Biochemist: The target is (d)CMP kinase from Actinomycetes: MIGRVLAAPPRLGAVRLVAIDGPSGAGKSTVAAQLAADLREQGVSTAVVPTDHFATWTDPVAWWPRLVEGVLDPLAANRPGGYKQMIWADGIPRPGDLITVGVPEVLIVEGVSAGRRSVQHRISLLVWAECADPGTRLARSVARDGEASRAELSRWQAFETGWFAVDGTRERADVRVRS

The starting nanobody, numbered sequentially, is: QVQLQESGGGLVMTGGSLRLSCAVSGRTTDAYSYAWFRQAPGKEREFVSGMDIFYGLLYSADSVKDRFTISRDKTKNTVYLQMNSLKPEDTAVYYCAASTAPGVRLEAFEKAKAYWGQGTQVTVSS

Here is the predicted structure of the unmutated complex.
Amino acid sequence: MIGRVLAAPPRLGAVRLVAIDGPSGAGKSTVAAQLAADLREQGVSTAVVPTDHFATWTDPVAWWPRLVEGVLDPLAANRPGGYKQMIWADGIPRPGDLITVGVPEVLIVEGVSAGRRSVQHRISLLVWAECADPGTRLARSVARDGEASRAELSRWQAFETGWFAVDGTRERADVRVRS
Amino acid sequence: QVQLQESGGGLVMTGGSLRLSCAVSGRTTDAYSYAWFRQAPGKEREFVSGMDIFYGLLYSADSVKDRFTISRDKTKNTVYLQMNSLKPEDTAVYYCAASTAPGVRLEAFEKAKAYWGQGTQVTVSS
Repeated sequence: MIGRVLAAPPRLGAVRLVAIDGPSGAGKSTVAAQLAADLREQGVSTAVVPTDHFATWTDPVAWWPRLVEGVLDPLAANRPGGYKQMIWADGIPRPGDLITVGVPEVLIVEGVSAGRRSVQHRISLLVWAECADPGTRLARSVARDGEASRAELSRWQAFETGWFAVDGTRERADVRVRS
Repeated sequence: QVQLQESGGGLVMTGGSLRLSCAVSGRTTDAYSYAWFRQAPGKEREFVSGMDIFYGLLYSADSVKDRFTISRDKTKNTVYLQMNSLKPEDTAVYYCAASTAPGVRLEAFEKAKAYWGQGTQVTVSS
């Protein structure tokens, strides 16, 4: 994967944007962490921005302008990015800490809709993370977030199925990684 | 064991600058995050600024936005807090901390195994 990342031309100004997309519980964050570690071992400066920093239950993909304005546009102009992370306090989403993103050689954006068609022209490499069994994906998500979240996570997975069918994300991927 | 030792505190005038240093020794390869916290008399300890080494992201509390910058020199194994445009409200004991658990949130330093320095006093006079 590193070889493909470094062989691809930068399309976010001088930054190579790697989008790691796929359904919840498919191991996107693990793939992102491993790729970042491997790139850094090669001396390649790398930042990881999870879409979970922006997403809320009531705004599953409409938050995208905050990522564009806070991260993609600044980095495309060779300027550091900045945004407030969304956090949950007592079950209520609230703006959290200010996060600064330096100008890296590689930016990894990981999460549902990271590889959306509207951003495809800025992506150097689109990675699709998948798990064949929806039941396994839900079990992984519940184990991570707790049993109390099961109903919300199930509704979220139904949303994802519709989103990926419309966006065609899997079909456009350059690389597929199975867990 | 990770050991942390802060230095660089002192007395400074309003509008002035200080740079705090945190010397990190011991088994530092297990650290996932570094952060600065502060505690003023009669107040709870609060987050100031942090860095997530895993994701390569920097974090700041709103109260120090655009004034304080965290950085790290890997060759000196030292974490810095550059404090500019200091205000009397910044008067506190400043603590350096390291977390050994993966995480990008302030809670990682409260719930995971974390190492703390002894603190360094910063006093901002009017």

Structural biologist: Every structure and binding outcome here is a computed prediction, not a measurement.

Biochemist: The first mutant changes I to L at position 53, Y to W at 55, Y to L at 59 and R to T at 105. Does it bind more tightly than the starting design?

Structural biologist: No, far less tightly, the prediction says. Originally, Y55 in CDR2 rests against target V48 and P50, Y59 against target I99, and R105 in CDR3 against target I87. The mutant has no reliable placement, so the cause is unclear. The start remains our baseline.

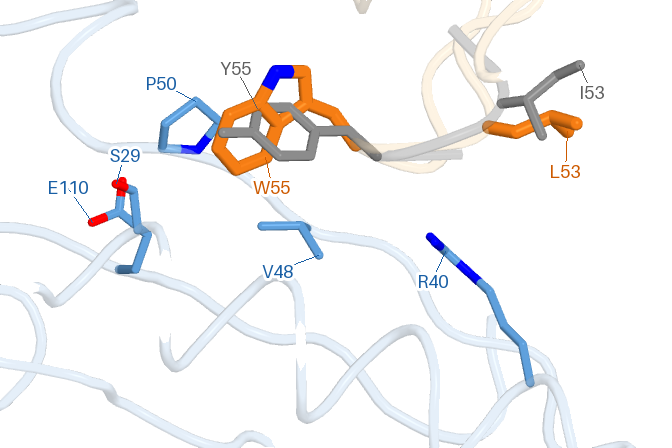
Changes at 53 and 55 near target R40, V48 and P50, with old side chains gray, new ones orange and target residues blue. Only one of the repeated predictions is pictured each time, with dashes for its possible hydrogen bonds; only those that persist from model to model count as bonds in the text.

Biochemist: How do Y to T at 55 and E to S at 107 compare?

Structural biologist: They probably outperform the baseline, and replace it. T55 keeps its V48 contacts, leaves P50 and gains a backbone hydrogen bond to target R40. In CDR3, S107 grazes target D97, an acid that glutamate may have repelled. Either change could be responsible.

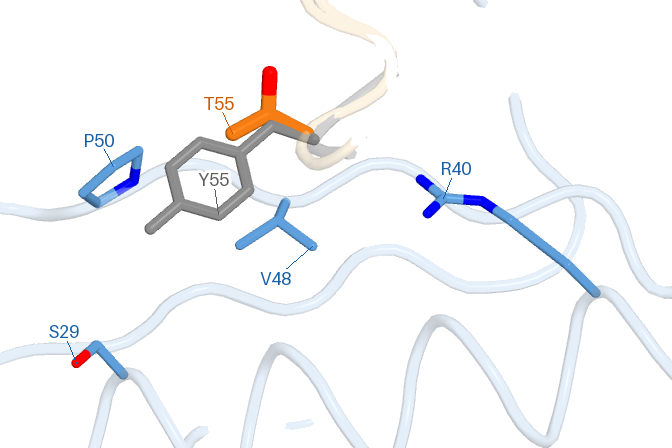
Y to T at 55, beside target R40, V48 and P50.

Biochemist: How would you rate I to V at 53 with L to P at 106?

Structural biologist: Beneficial, most likely, so both stay. The contacts don't explain it: V53 only brushes target R40, as isoleucine did, neither residue at 106 steadily touches the target, and T55 loses its R40 bond.

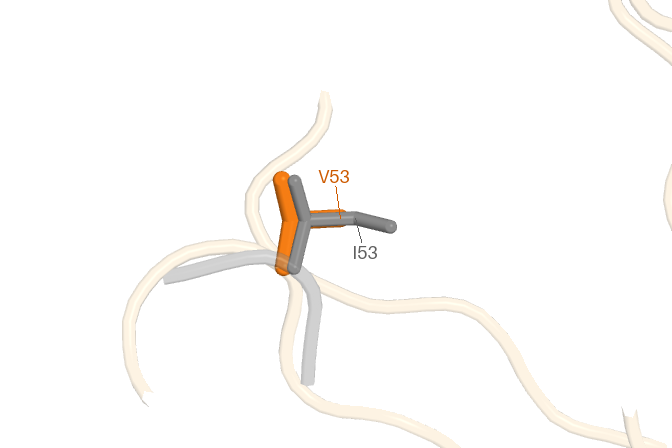
I to V at 53, with no target residue close enough to draw.

Biochemist: Would L to R at 57 with S to F at 107 outcompete the baseline?

Structural biologist: No, it would plausibly lose heavily, and its position is uncertain. Baseline L57 nestles against target I99 and V101, a greasy patch that may reject a charge. Phenylalanine also lacks the hydroxyl suited to the hydrogen bond S107 now makes with target D97.

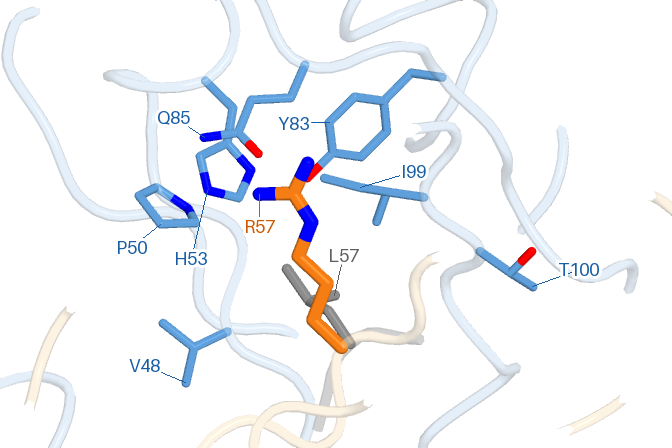
L to R at 57, overlaid on the baseline pose near target V48 and I99.

Biochemist: Do L to D at 58 and R to Y at 105 hold the target more firmly?

Structural biologist: No, far less firmly in the model, with no dependable docking. Baseline L58 pairs backbones with target T100, and R105 now forms a salt bridge with target D97. Aspartate may disfavor that strand-like pairing, and tyrosine lacks the positive charge.

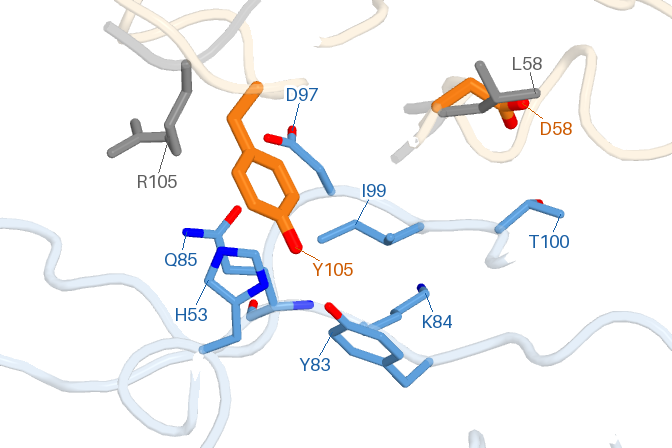
Changes at 58 and 105, overlaid on the baseline pose near target D97 and T100.

Biochemist: How would you classify G to P at 56, L to Y at 57, Y to L at 59 and R to H at 105?

Structural biologist: Strongly affinity-reducing, by prediction, with no trustworthy arrangement. Proline may strain CDR2 where glycine skirts target R40, while the other changes replace side chains touching target I87, D97, I99 and V101.

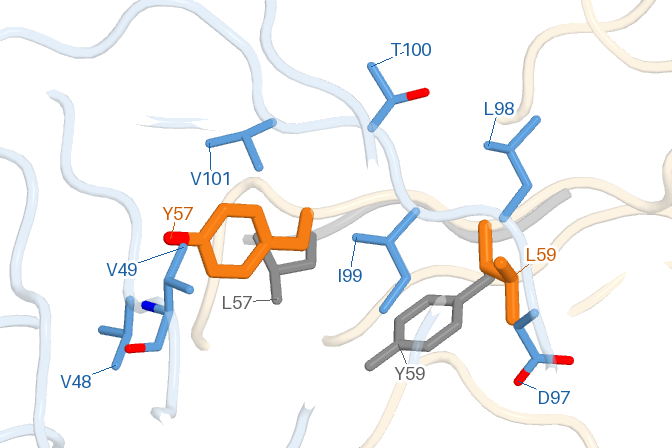
Changes at 57 and 59, overlaid on the baseline pose near target D97, I99 and V101.

Biochemist: Do G to S at 56 and S to Y at 107 tighten binding?

Structural biologist: No, predicted binding is much weaker. S56 gains hydrogen bonds to target R40 and the T46 backbone, but Y107 merely grazes target I87 and D97. The hydrogen bond from 107 disappears, along with R105's contacts and Y59's packing against D97.

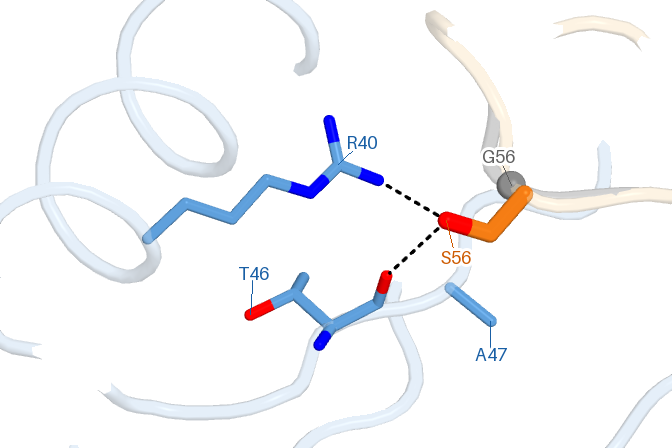
G to S at 56, beside target R40, T46 and A47.

Biochemist: How does L to H at 58 fare with S to Y at 107?

Structural biologist: It probably underperforms the baseline badly. H58 preserves the backbone bond to target T100. Y107 and framework F47 lean on target D97, but the same bonds and packing from 59, 105 and 107 vanish. That repetition suggests a ring crowds this spot, though the change never appears alone.

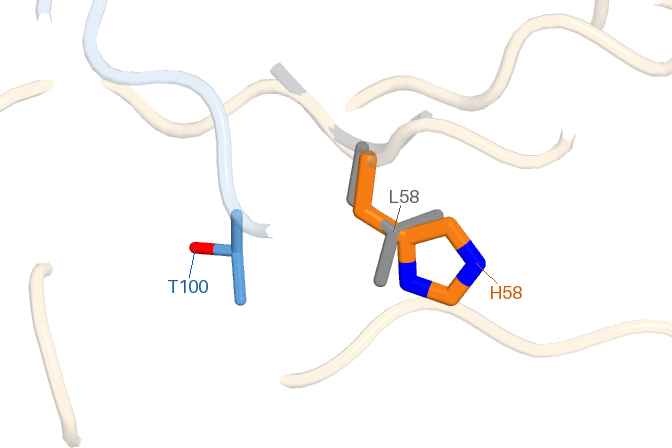
L to H at 58, beside target T100.

Biochemist: What's your rating of F to Q at 54 with R to H at 105?

Structural biologist: Harmful, most likely. Q54 retains the backbone bond to target R40, and T55 regains its own. H105 trades I87 packing and the D97 salt bridge for a hydrogen bond to target Q85, perhaps a poor exchange. Binder F47 also replaces Y59 against D97.

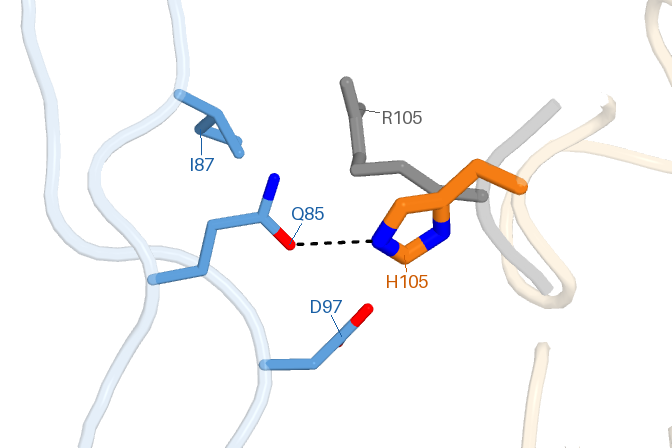
R to H at 105, near target Q85, I87 and D97.

Biochemist: Would L to M at 57 with L to K at 58 beat the baseline?

Structural biologist: No, it would plausibly fall far behind, and the model cannot place it confidently. These leucines supply packing against target I99 and V101 and a backbone bond to T100. Longer, more flexible side chains may unsettle that stretch.

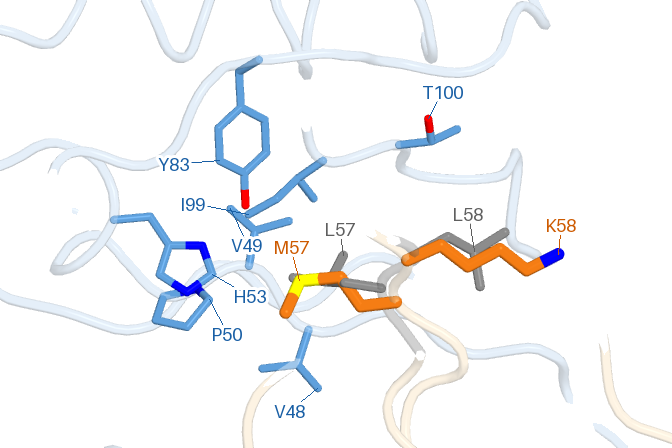
Changes at 57 and 58, overlaid on the baseline pose near target I99 and T100.

Biochemist: Is the grip firmer with F to N at 54 and Y to N at 59?

Structural biologist: No, it is predicted to be far looser. Both 54 and 55 make backbone bonds to target R40. N59 hydrogen-bonds to target D97, but tyrosine's packing against D97 and I99 is gone, as is R105's salt bridge. A small amide may not replace the ring's broad surface.

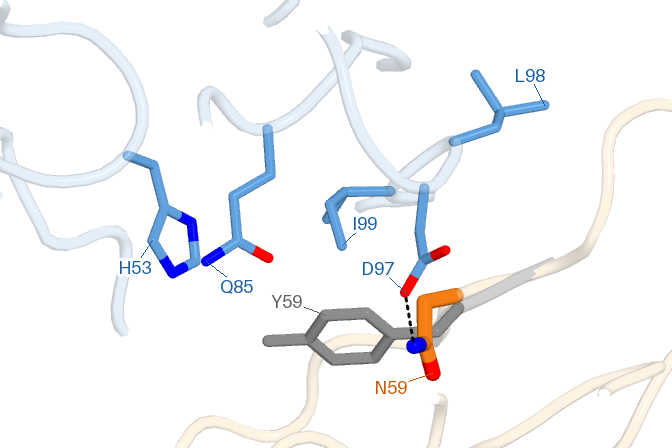
Y to N at 59, near target D97 and I99.

Biochemist: Where would you class G to N at 56, L to I at 57, L to F at 58 and Y to G at 59?

Structural biologist: Sharply affinity-reducing in the model, with no convincing binding mode. Glycine removes the ring lying against target D97 and I99, but four neighboring changes leave the cause open.

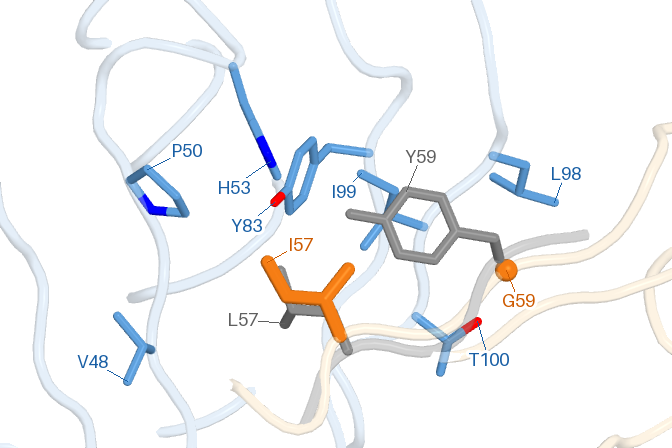
Changes at 57 and 59, overlaid on the baseline pose near target I99 and T100.

Biochemist: Do V to A at 53 and T to G at 55 give tighter binding?

Structural biologist: No, much weaker binding is expected, and the orientation is unresolved. V53 barely reaches target R40, but T55 packs and pairs backbones with target V48. Trimming both may leave CDR2 too loose.

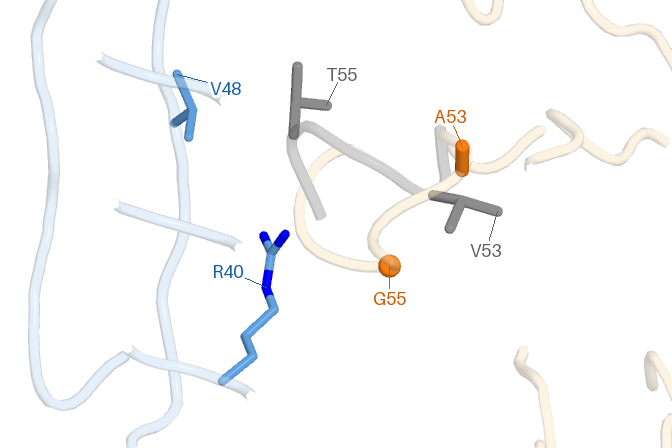
Changes at 53 and 55, overlaid on the baseline pose near target R40 and V48.

Biochemist: How do the binder's T to N at 100 and F to M at 109 compare?

Structural biologist: They probably outperform the baseline, so we keep both. Neither CDR3 position steadily touches the target before or after. V53 and T55 gain backbone bonds to target R40, suggesting an indirect effect.

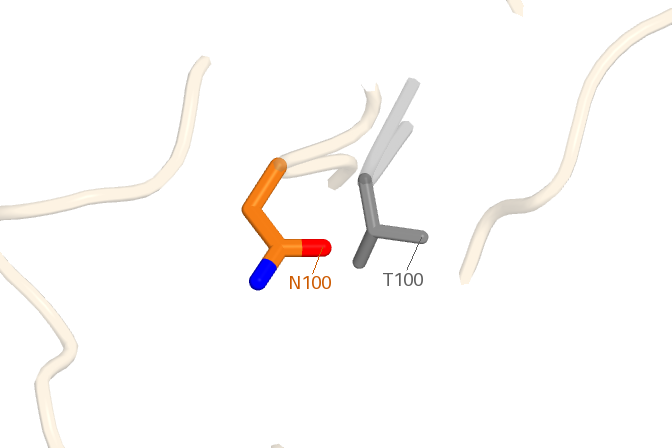
T to N at binder position 100, with no target residue close enough to draw.

Biochemist: How would you rate T to S at 55, S to L at 99, A to K at 101 and E to N at 110?

Structural biologist: Beneficial, most likely, and all join the baseline. S55 keeps threonine's contacts with target R40 and V48. The three CDR3 positions still make no steady contact, so the gain is unexplained.

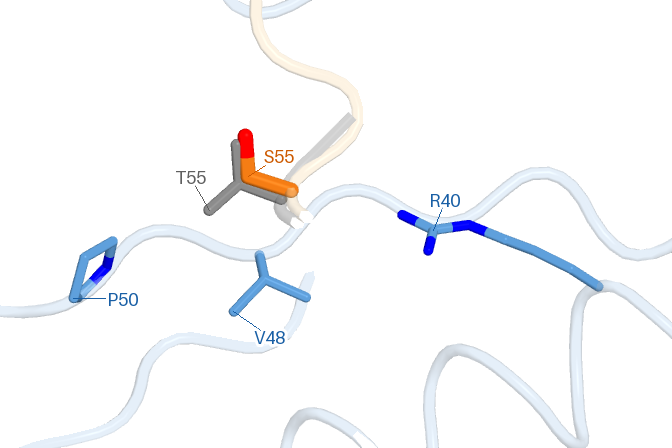
T to S at 55, beside target R40, V48 and P50.

Biochemist: Would F to L at 54 with L to M at 57 outcompete the baseline?

Structural biologist: No, it would plausibly lose by a wide margin, with no secure placement. F54 bonds to target R40 through its backbone, while L57 now fits against target V49, I99 and V101. Leucine's branched shape may matter there, though 57 never changes alone.

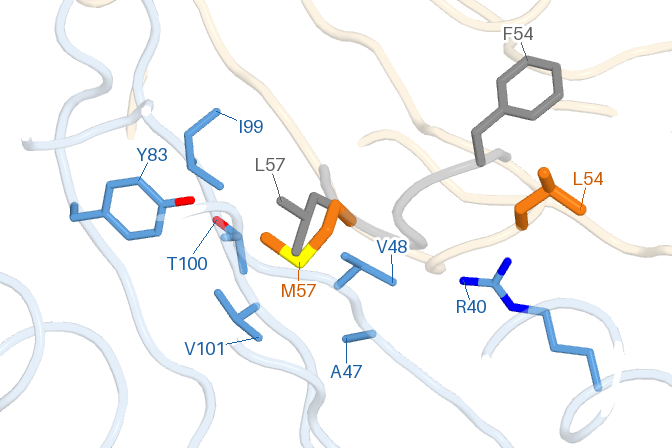
Changes at 54 and 57, overlaid on the baseline pose near target R40, I99 and V101.

Biochemist: Which design comes out best?

Structural biologist: The current baseline, confidently modelled and predicted to bind far better than the start: QVQLQESGGGLVMTGGSLRLSCAVSGRTTDAYSYAWFRQAPGKEREFVSGMDVFSGLLYSADSVKDRFTISRDKTKNTVYLQMNSLKPEDTAVYYCAALNKPGVRPSAMNKAKAYWGQGTQVTVSS

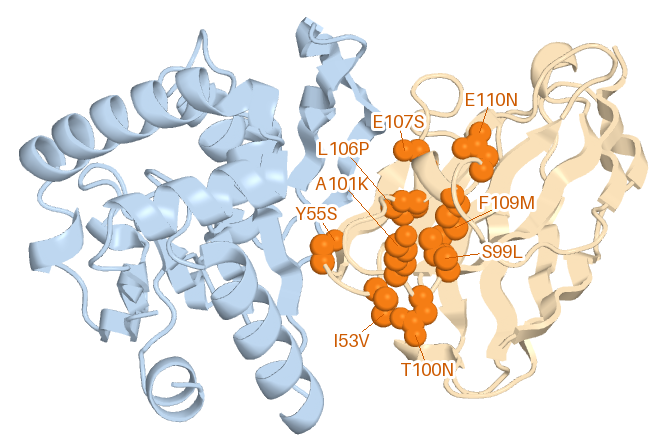
The final complex, with target pale blue, binder pale orange and side chains differing from the start as orange spheres.

Biochemist: What does this target want from a binder?

Structural biologist: The predictions favor an interface carried by CDR2 and the adjoining framework. Binder 53 to 55 offer their backbone to target R40, while 55, 58 and 60 pair backbones with target V48, T100 and L98. Framework F47 and K65 pack against target D97 and L98, and D62 forms a salt bridge with target K84.

The favored designs have small, polar serine or threonine at 55, hydrophobic L57 against target V49, I99 and V101, aromatic Y59 over D97 and I99, and small S107 hydrogen-bonding to D97. They also keep F54, G56, L58 and R105, although R105 has no steady contact in the final model.

The predictions disfavor rings at 107, replacing 57 or 59, and trading packing or a salt bridge for extra hydrogen bonds. Every mutant combines changes, so these preferences remain inferences.